Student: The target is a bacterial IS1 family transposase, with this sequence: MNKLTTEKQVAVIASLVEGNSIRATARMTGVDKNTVMSLLVRAGKACKEYQDKTFVDLGCKVIQCDEIWSFCYAKAKNIPSGFHGVVGIGDVWTWVAIDAETKLVPHWHIGLRNAADATAFIKGLAPRLANRVQLTTDGHKAYVRAVEKAFRGNIDFSQLVKIYGEGPGPQGKYSPGECIGTREEIIVSGLCRITPCGL

The starting design is a 75-residue minibinder: MSRIRKFIKYILKRGFDDSDVDDDFDFDDDDDDDDDDDDKKKKKYLLRKERNKIQLLLRKDIKSKILPDIIDKLE

The predicted pose of the binder on its target:
């Protein structure tokens, strides 16, 4: 039976939160590498459970979403036979919702950058919110359907759409295809309850 | 969105680049099950997923409020 003191548990978790490698954490804390990995898994599960119990009825008013690329394991073109479509093999994206005012992260989702993962992410976010929010995302088109499914119009929703190839910046930073700014495109505002598909 | 993306990257990486993750992808594991590299790679994906969970919840700026509750669940 392996008893790890609370002090060592705190030290391991704090080190991992700071971004230290598993081996560096093991070396710094004197905790076996396999125990560090086991503790990481248990802490991650505990954090998810805490979030699910505590991050409900959140009073957020303005939420911003983004997706961050994360290289995980294998390039998609090199995926072994039998693993195509398995989550965690190939490029991986972390979807994050953040309260613009408090910087709380009410919800996240790890997956691919497709419509199914956009839907899963937004459907996980919606039940946590106590209020009608202003939601702002980048221009990823998958958000439009995902937000419609999850909120059914009970939301203010805009996208920040990049503007390309228009006029020079202060130093003439321009060319076809370069991002020169953003504009807000309002997708849903007020009491719009349009359901484009009958399901 | 640039400011929120920088903040999220700060939370998840802390100035840590994916190019410096060799310890998380290191195959020098004496414990072994040598015959399936795909299982080791899947394990590393799962560990990164759990890493993101603790980084997003136990950020330095809110860690002191939540960490005791997380530690209690580990026991």
């Amino acid at each position: 039976m392996n008893k790890l003191t609370t002090e060592k548990q705190v030290a391991v978790i704090a080190s991992l939160v700071e971004g230290n490698s598993i081996r560096a954490t093991a070396r710094m804390t004197g905790v076996d590498k396999n125990t560090v990995m086991s503790l990481l898994v248990r802490a991650g599960k505990a954090c998810k459970e805490y979030q699910d119990k505590t991050f409900v009825d959140l009073g957020c008013k303005v939420i911003q979403c983004d997706e961050i690329w994360s290289f995980c394991y294998a390039k998609a073109k090199n995926i072994p036979s039998g693993f195509h479509g398995v989550v965690g093999i190939g490029d991986v994206w972390t979807w994050v919702a953040i309260d613009a005012e408090t910087k709380l992260v009410p919800h996240w989702h790890i997956g691919l950058r497709n419509a199914a993962d956009a839907t899963a992410f937004i459907k996980g976010l919606a039940p946590r919110l106590a209020n009608r929010v202003q939601l702002t995302t980048d221009g990823h088109k998958a958000y439009v359907r995902a937000v419609e499914k999850a909120f059914r119009g009970n939301i203010d929703f805009s996208q920040l759409v990049k503007i390309y190839g228009e006029g020079p910046g202060p130093q003439g930073k321009y060319s076809p295809g370069e991002c020169i700014g953003t504009r807000e495109e309002i997708i849903v505002s007020g009491l719009c309850r349009i359901t484009p598909c009958g399901l | 969105m640039s400011r929120i993306r920088k903040f999220i990257k700060y939370i998840l990486k802390r100035g840590f680049d994916d190019s410096d993750v060799d310890d998380d992808f290191d195959f020098d594991d004496d414990d072994d099950d040598d015959d399936d590299d795909d299982d080791k790679k899947k394990k590393k994906y799962l560990l990164r997923k759990e890493r993101n969970k603790i980084q997003l919840l136990l950020r330095k700026d809110i860690k002191s409020k939540i960490l005791p509750d997380i530690i209690d669940k580990l026991e």

How does it sit on the target?

Tutor: All the structures and binding effects here are computed predictions, not measurements. The binder's second helix runs through the interface. Its Leu47 lies against target Met37 and Leu40, its Ile54 among target Leu16, Val17, Leu40, Ala43 and Cys47, and its Leu56 against target Trp108.

In the first helix, binder Arg5 forms a salt bridge with target Asp66, while Phe7 and Ile8 cover nearby hydrophobic residues. The third helix lays Ile66, Leu67 and Ile70 along the target's helices. A long acidic stretch between the binder's first and second helices makes little contact.

Student: What happens in the first trial, K49Y?

Tutor: Predicted binding is essentially unchanged. Lys49, in the binder's second helix, touches target Ile110. Tyrosine keeps that contact and adds target Phe71. Nearby, binder Tyr45 also gains Phe71 but loses target Gly88 and Val92. The gains and losses may offset each other, and the starting design remains the current lead.

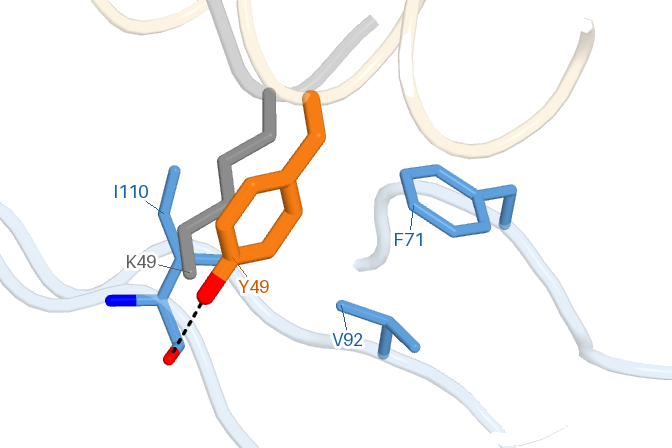
K49Y near target Phe71, Val92 and Ile110, with the old side chain gray, the new one orange and target residues blue. In every panel, a dashed line is a polar contact in that particular model; the discussion ignores those that don't recur across predictions.

Student: What about K63R, in the third helix?

Tutor: Computed binding goes up. Binder Lys63 only grazes target Ala14, whereas arginine rests against it and forms a salt bridge with target Glu18. Both side chains are positive, so the likely advantage is geometry: arginine reaches slightly farther, and its flat guanidinium group pairs well with a carboxylate. K63R is carried forward.

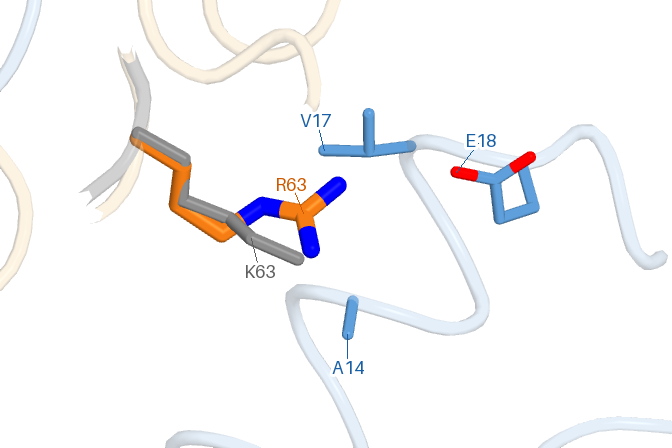
K63R beside target Ala14, Val17 and Glu18.

Student: How does the charge reversal D69K fare?

Tutor: It makes no real difference to predicted affinity. Aspartate and lysine at this third-helix position both touch target Tyr50, which suggests that the contact depends little on charge. The current lead keeps Asp69.

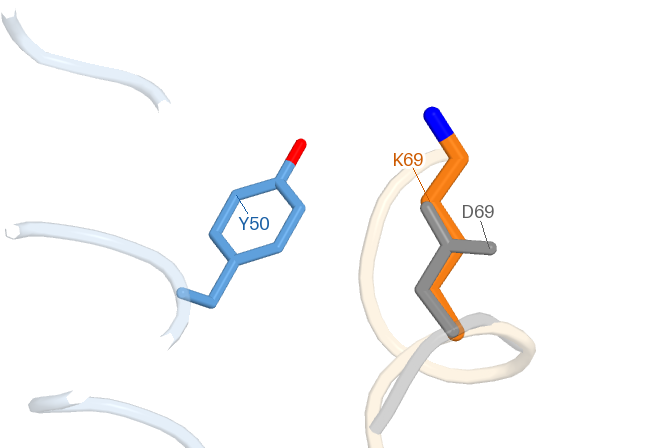
D69K next to target Tyr50.

Student: And S19D?

Tutor: Computed binding stays level. Position 19 is in a binder loop, and neither serine nor aspartate has a lasting contact with the target. The added charge apparently finds no partner, and it is not kept.

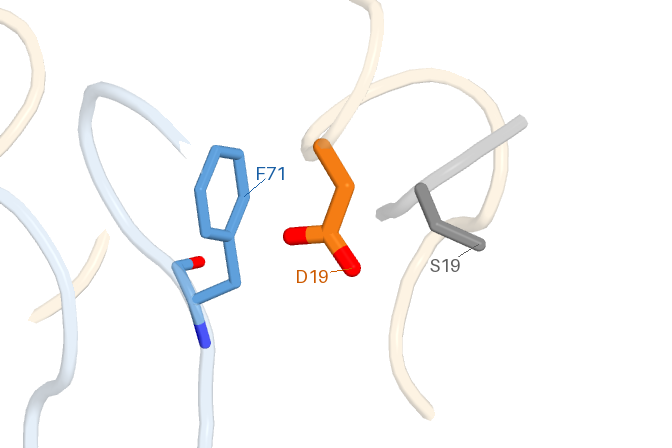
S19D with target Phe71, the old binder laid onto the new pose.

Student: What does L74V do, near the binder's C-terminus?

Tutor: It leaves predicted binding about where it was. Leu74 touches target Leu39 and Arg42, and its backbone hydrogen-bonds to that arginine. Valine preserves all of this and adds target Ala43. A smaller aliphatic side chain seems adequate here without being an advantage, so Leu74 stays.

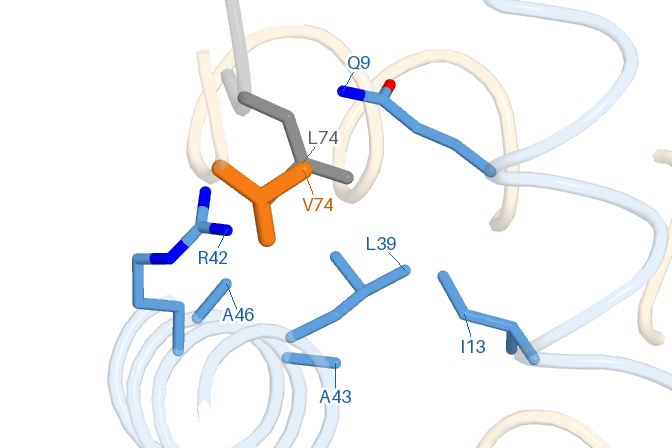
L74V among target Gln9, Ile13, Leu39, Arg42, Ala43 and Ala46.

Student: How does L56F compare with the current lead?

Tutor: It is a better predicted binder. In the current lead, Leu56 on the second helix contacts target Val105 and Trp108. Phenylalanine retains those and extends to Thr94 and Val96 on a target strand, while neighboring binder Leu57 also comes against Trp108.

The inference is that leucine leaves part of this largely hydrophobic patch uncovered, and the broad aromatic ring fills it more completely. L56F joins K63R in the current lead.

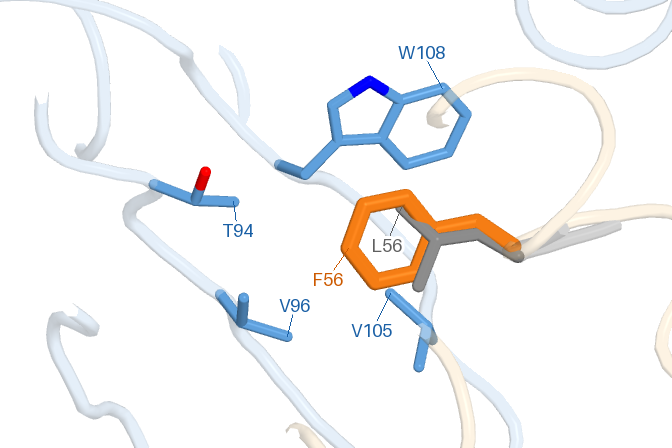
L56F with target Thr94, Val96, Val105 and Trp108.

Student: What comes of I4L, which changes only the branching?

Tutor: Predicted affinity holds steady. Ile4, just before the binder's first helix, touches target Gln64, Cys65 and Ile98. Leucine trades Cys65 for target Asp66 and keeps the others. The two isomers appear to cover these strands about equally well, and Ile4 is retained.

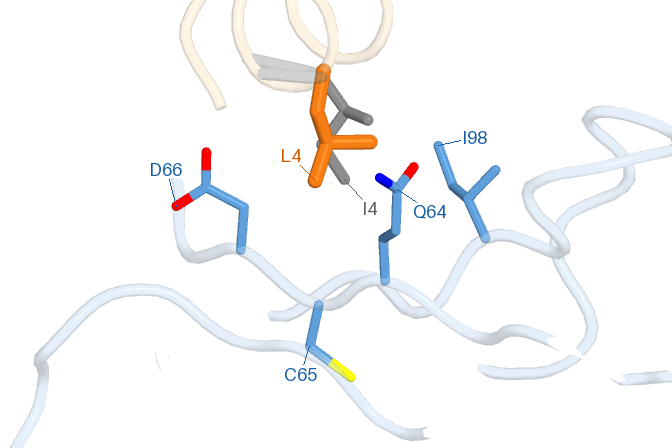
I4L against target Gln64, Cys65, Asp66 and Ile98.

Student: What is the result of K44R?

Tutor: Predicted binding is unchanged. Although position 44 is on the binder's second helix, neither side chain engages the target consistently. The same exchange at position 63 brings a salt bridge, but here arginine seems to have nothing to reach for. Lys44 stays.

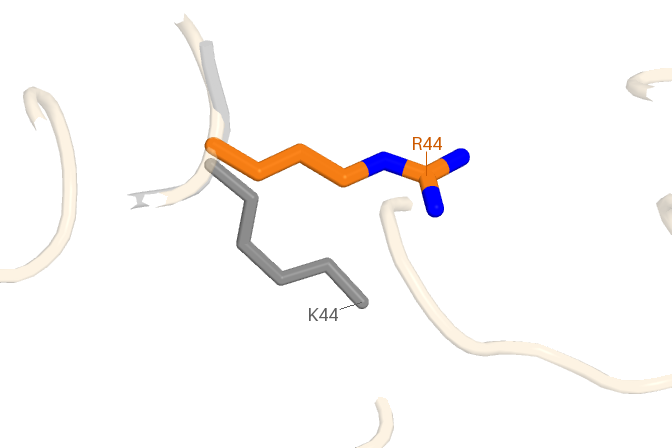
K44R, with no target residue close enough to be drawn.

Student: And E75N, at the very end of the binder chain?

Tutor: Computed binding hardly moves. Glu75 has no stable partner, while asparagine hydrogen-bonds to target Gln9. Elsewhere, binder Asp29 gains a salt bridge with target Arg23. Polar contacts made by chain ends and loops may bring little because they compete with water and restrict motion. The substitution is not adopted.

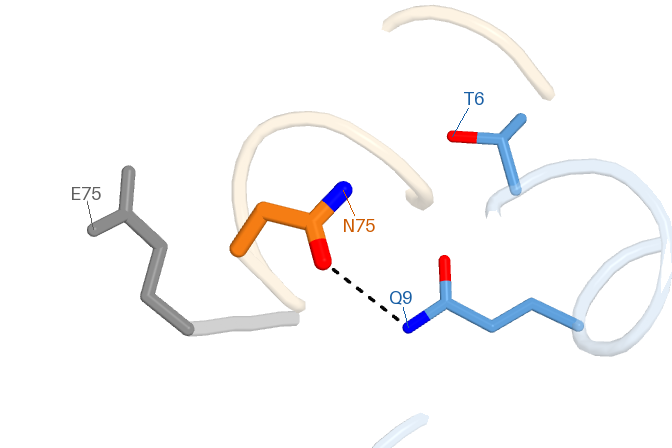
E75N near target Thr6 and Gln9.

Student: How does L46E turn out?

Tutor: It is an equally good predicted binder. Neither leucine nor glutamate at this second-helix position holds a contact with the target, which probably explains why so different a side chain is tolerated. Binder Asp26 and Asp38 pick up contacts with target Ile22 and Phe83, respectively, to no evident benefit. The current lead keeps Leu46.

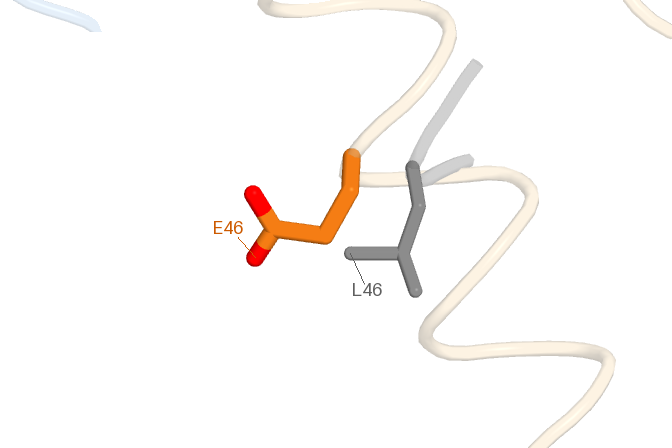
L46E, with no target residue near enough to show.

Student: What about L74F?

Tutor: Predicted affinity decreases sharply. Phenylalanine keeps leucine's contacts with target Leu39 and Arg42 and adds target Gln9, Ile13 and Ala43, but binder Leu57 loses its contact with target Trp108.

Since leucine and valine both suit position 74, the ring may be too bulky for the space between these target helices, shifting the binder enough to disturb packing elsewhere. Touching more residues need not mean fitting better. Leu74 is retained.

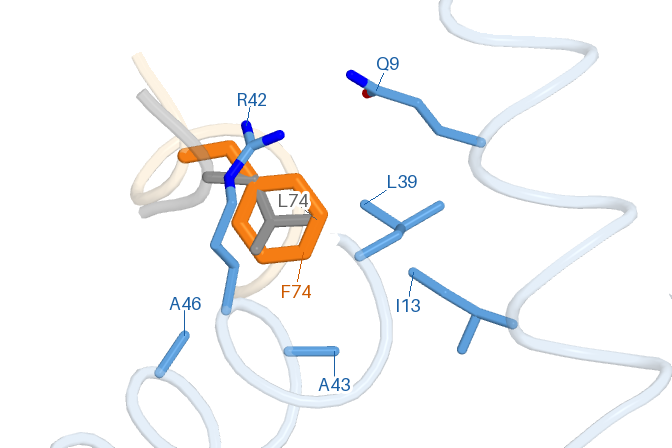
L74F among target Gln9, Ile13, Leu39, Arg42, Ala43 and Ala46.

Student: What does the trial of K41W show?

Tutor: There is no appreciable change in computed binding. Lys41, in the binder's second helix, touches target Tyr73, and tryptophan spreads onto target Phe83 and Ile89 as well. All of these lie in target loops, which might offer a less firm surface, but the contacts alone do not explain the lack of gain. Lys41 stays.

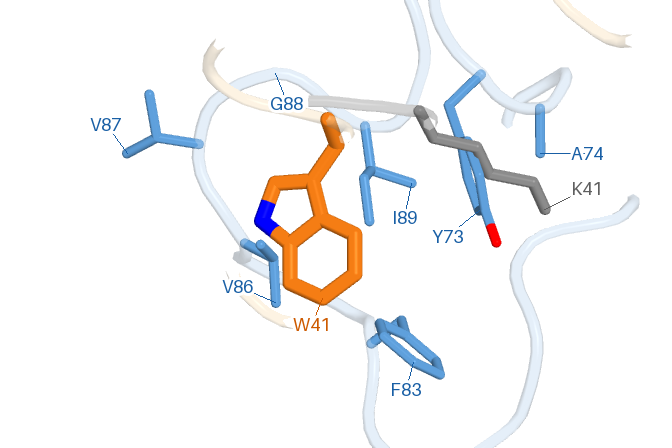
K41W with nearby target residues, including Tyr73, Phe83 and Ile89.

Student: And K73V, in the third helix?

Tutor: The variant is expected to bind about as strongly as the current lead. Binder Lys73 touches target Ala46 and sits near the like charge of target Lys53. Valine keeps the alanine contact and removes that pairing. Any repulsion is presumably weak, perhaps screened by water, and the substitution is not carried forward.

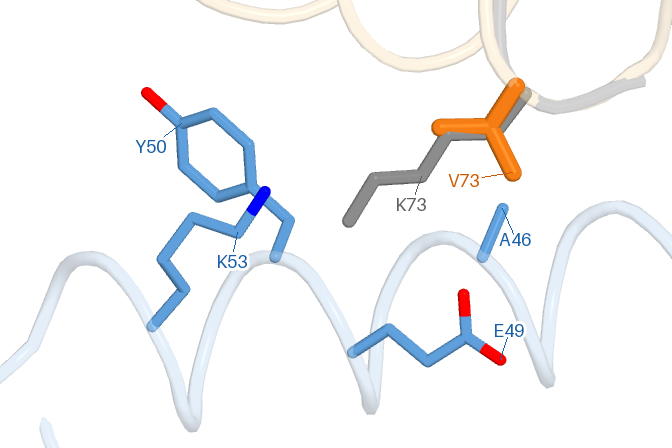
K73V beside target Ala46, Glu49, Tyr50 and Lys53.

Student: What happens with L47K?

Tutor: It is a far poorer predicted binder. Leu47, on the second helix, sits against the hydrophobic side chains of target Met37 and Leu40. The lysine variant cannot be placed reliably on the target, so its contacts are unknown.

A plausible reason is the cost of stripping water from a charged group to put it against a nonpolar surface. Compare binder position 46, just one residue away, which does not engage the target and accepts a charge. The current lead keeps Leu47.

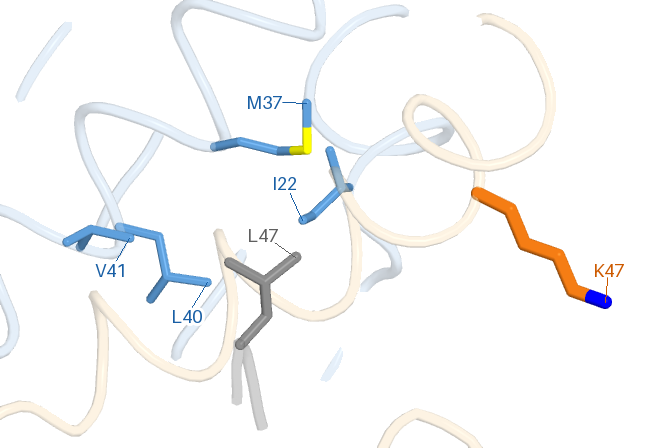
L47K with target Ile22, Met37, Leu40 and Val41, the variant laid onto the earlier design's pose.

Student: How does D30N do?

Tutor: Predicted affinity is much the same. Position 30 lies in the binder's acidic loop, where neither aspartate nor asparagine settles against the target. Removing one charge from so many seems to matter little, and Asp30 remains.

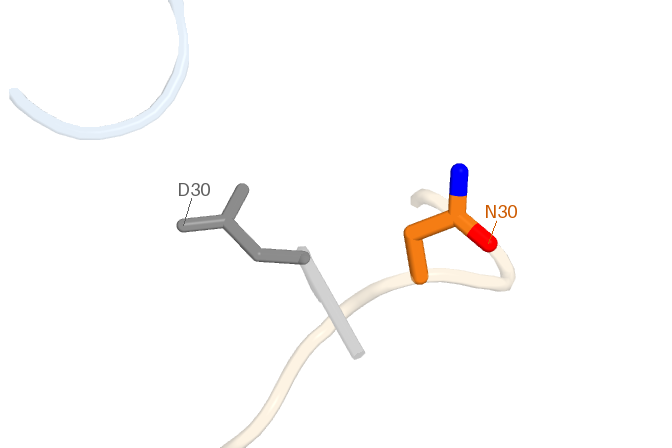
D30N, with the old binder laid onto the new pose and no target residue close enough to be drawn.

Student: And D26N, in the same loop?

Tutor: Computed binding is again level. Here the aspartate does have a partner in the current lead, forming a salt bridge with target Arg23, and asparagine loses that contact. The bridge therefore appears to contribute little, as might be expected if the loop is mobile. Asp26 stays.

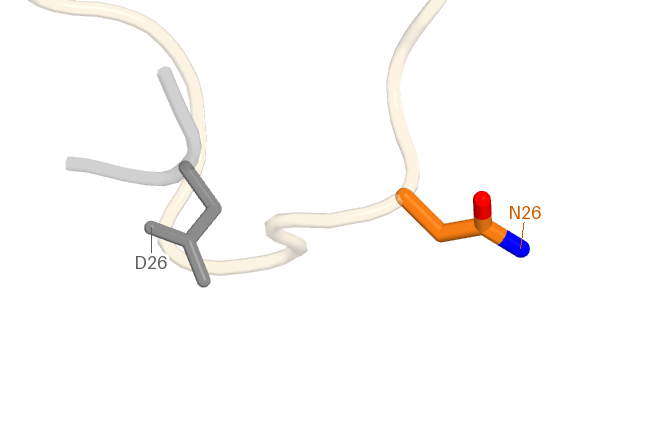
D26N, with the old binder overlaid on the new pose and no target residue near enough to show.

Student: What is the effect of I66L?

Tutor: Predicted binding is reduced. Both isomers touch target Tyr50 from the binder's third helix, but other contacts shift. Binder Lys73 gains Tyr50, while binder Leu57 loses target Trp108 and binder Leu74 loses target Leu39.

Isoleucine's branching may seat this helix in a way that supports the surrounding packing. The Leu57 contact appears with L56F and also vanishes with L74F, which is suggestive, although no trial isolates it. Ile66 is kept.

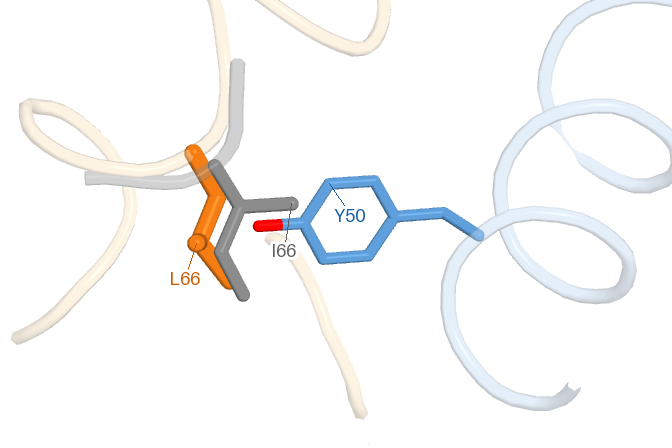
I66L next to target Tyr50.

Student: Which design is best overall?

Tutor: The one carrying L56F+K63R. It is expected to be a much stronger binder than the starting design, and its interface is modelled with confidence. Its sequence is: MSRIRKFIKYILKRGFDDSDVDDDFDFDDDDDDDDDDDDKKKKKYLLRKERNKIQFLLRKDIRSKILPDIIDKLE

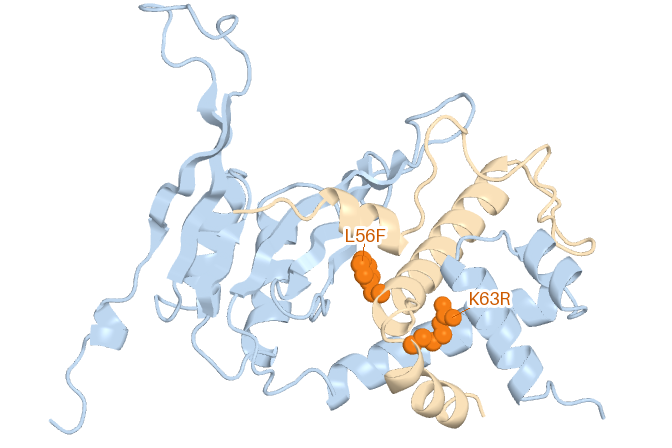
The whole final complex, with the target pale blue, the binder pale orange and the side chains changed by L56F+K63R as orange spheres.

Student: So what does this target want from a binder?

Tutor: The predictions favor well-fitted hydrophobic side chains on the binder's second and third helices. That means an aromatic ring at position 56 for target Thr94, Val96, Val105 and Trp108, leucine at 47 for target Met37 and Leu40, and isoleucine at 66 for target Tyr50. They also favor arginine at 63 to reach target Glu18, and leucine or valine at 74. Binder Ile54, Leu57 and the first helix contribute to the modelled interface too, but no substitution tests them.

The predictions argue against lysine at 47, a bulky ring at 74 and leucine at 66. They show little to gain from changing charges in the loops or at positions that do not meet the target. Added contacts alone do not reliably raise predicted affinity, so the side chain's shape and chemistry have to suit the patch it faces.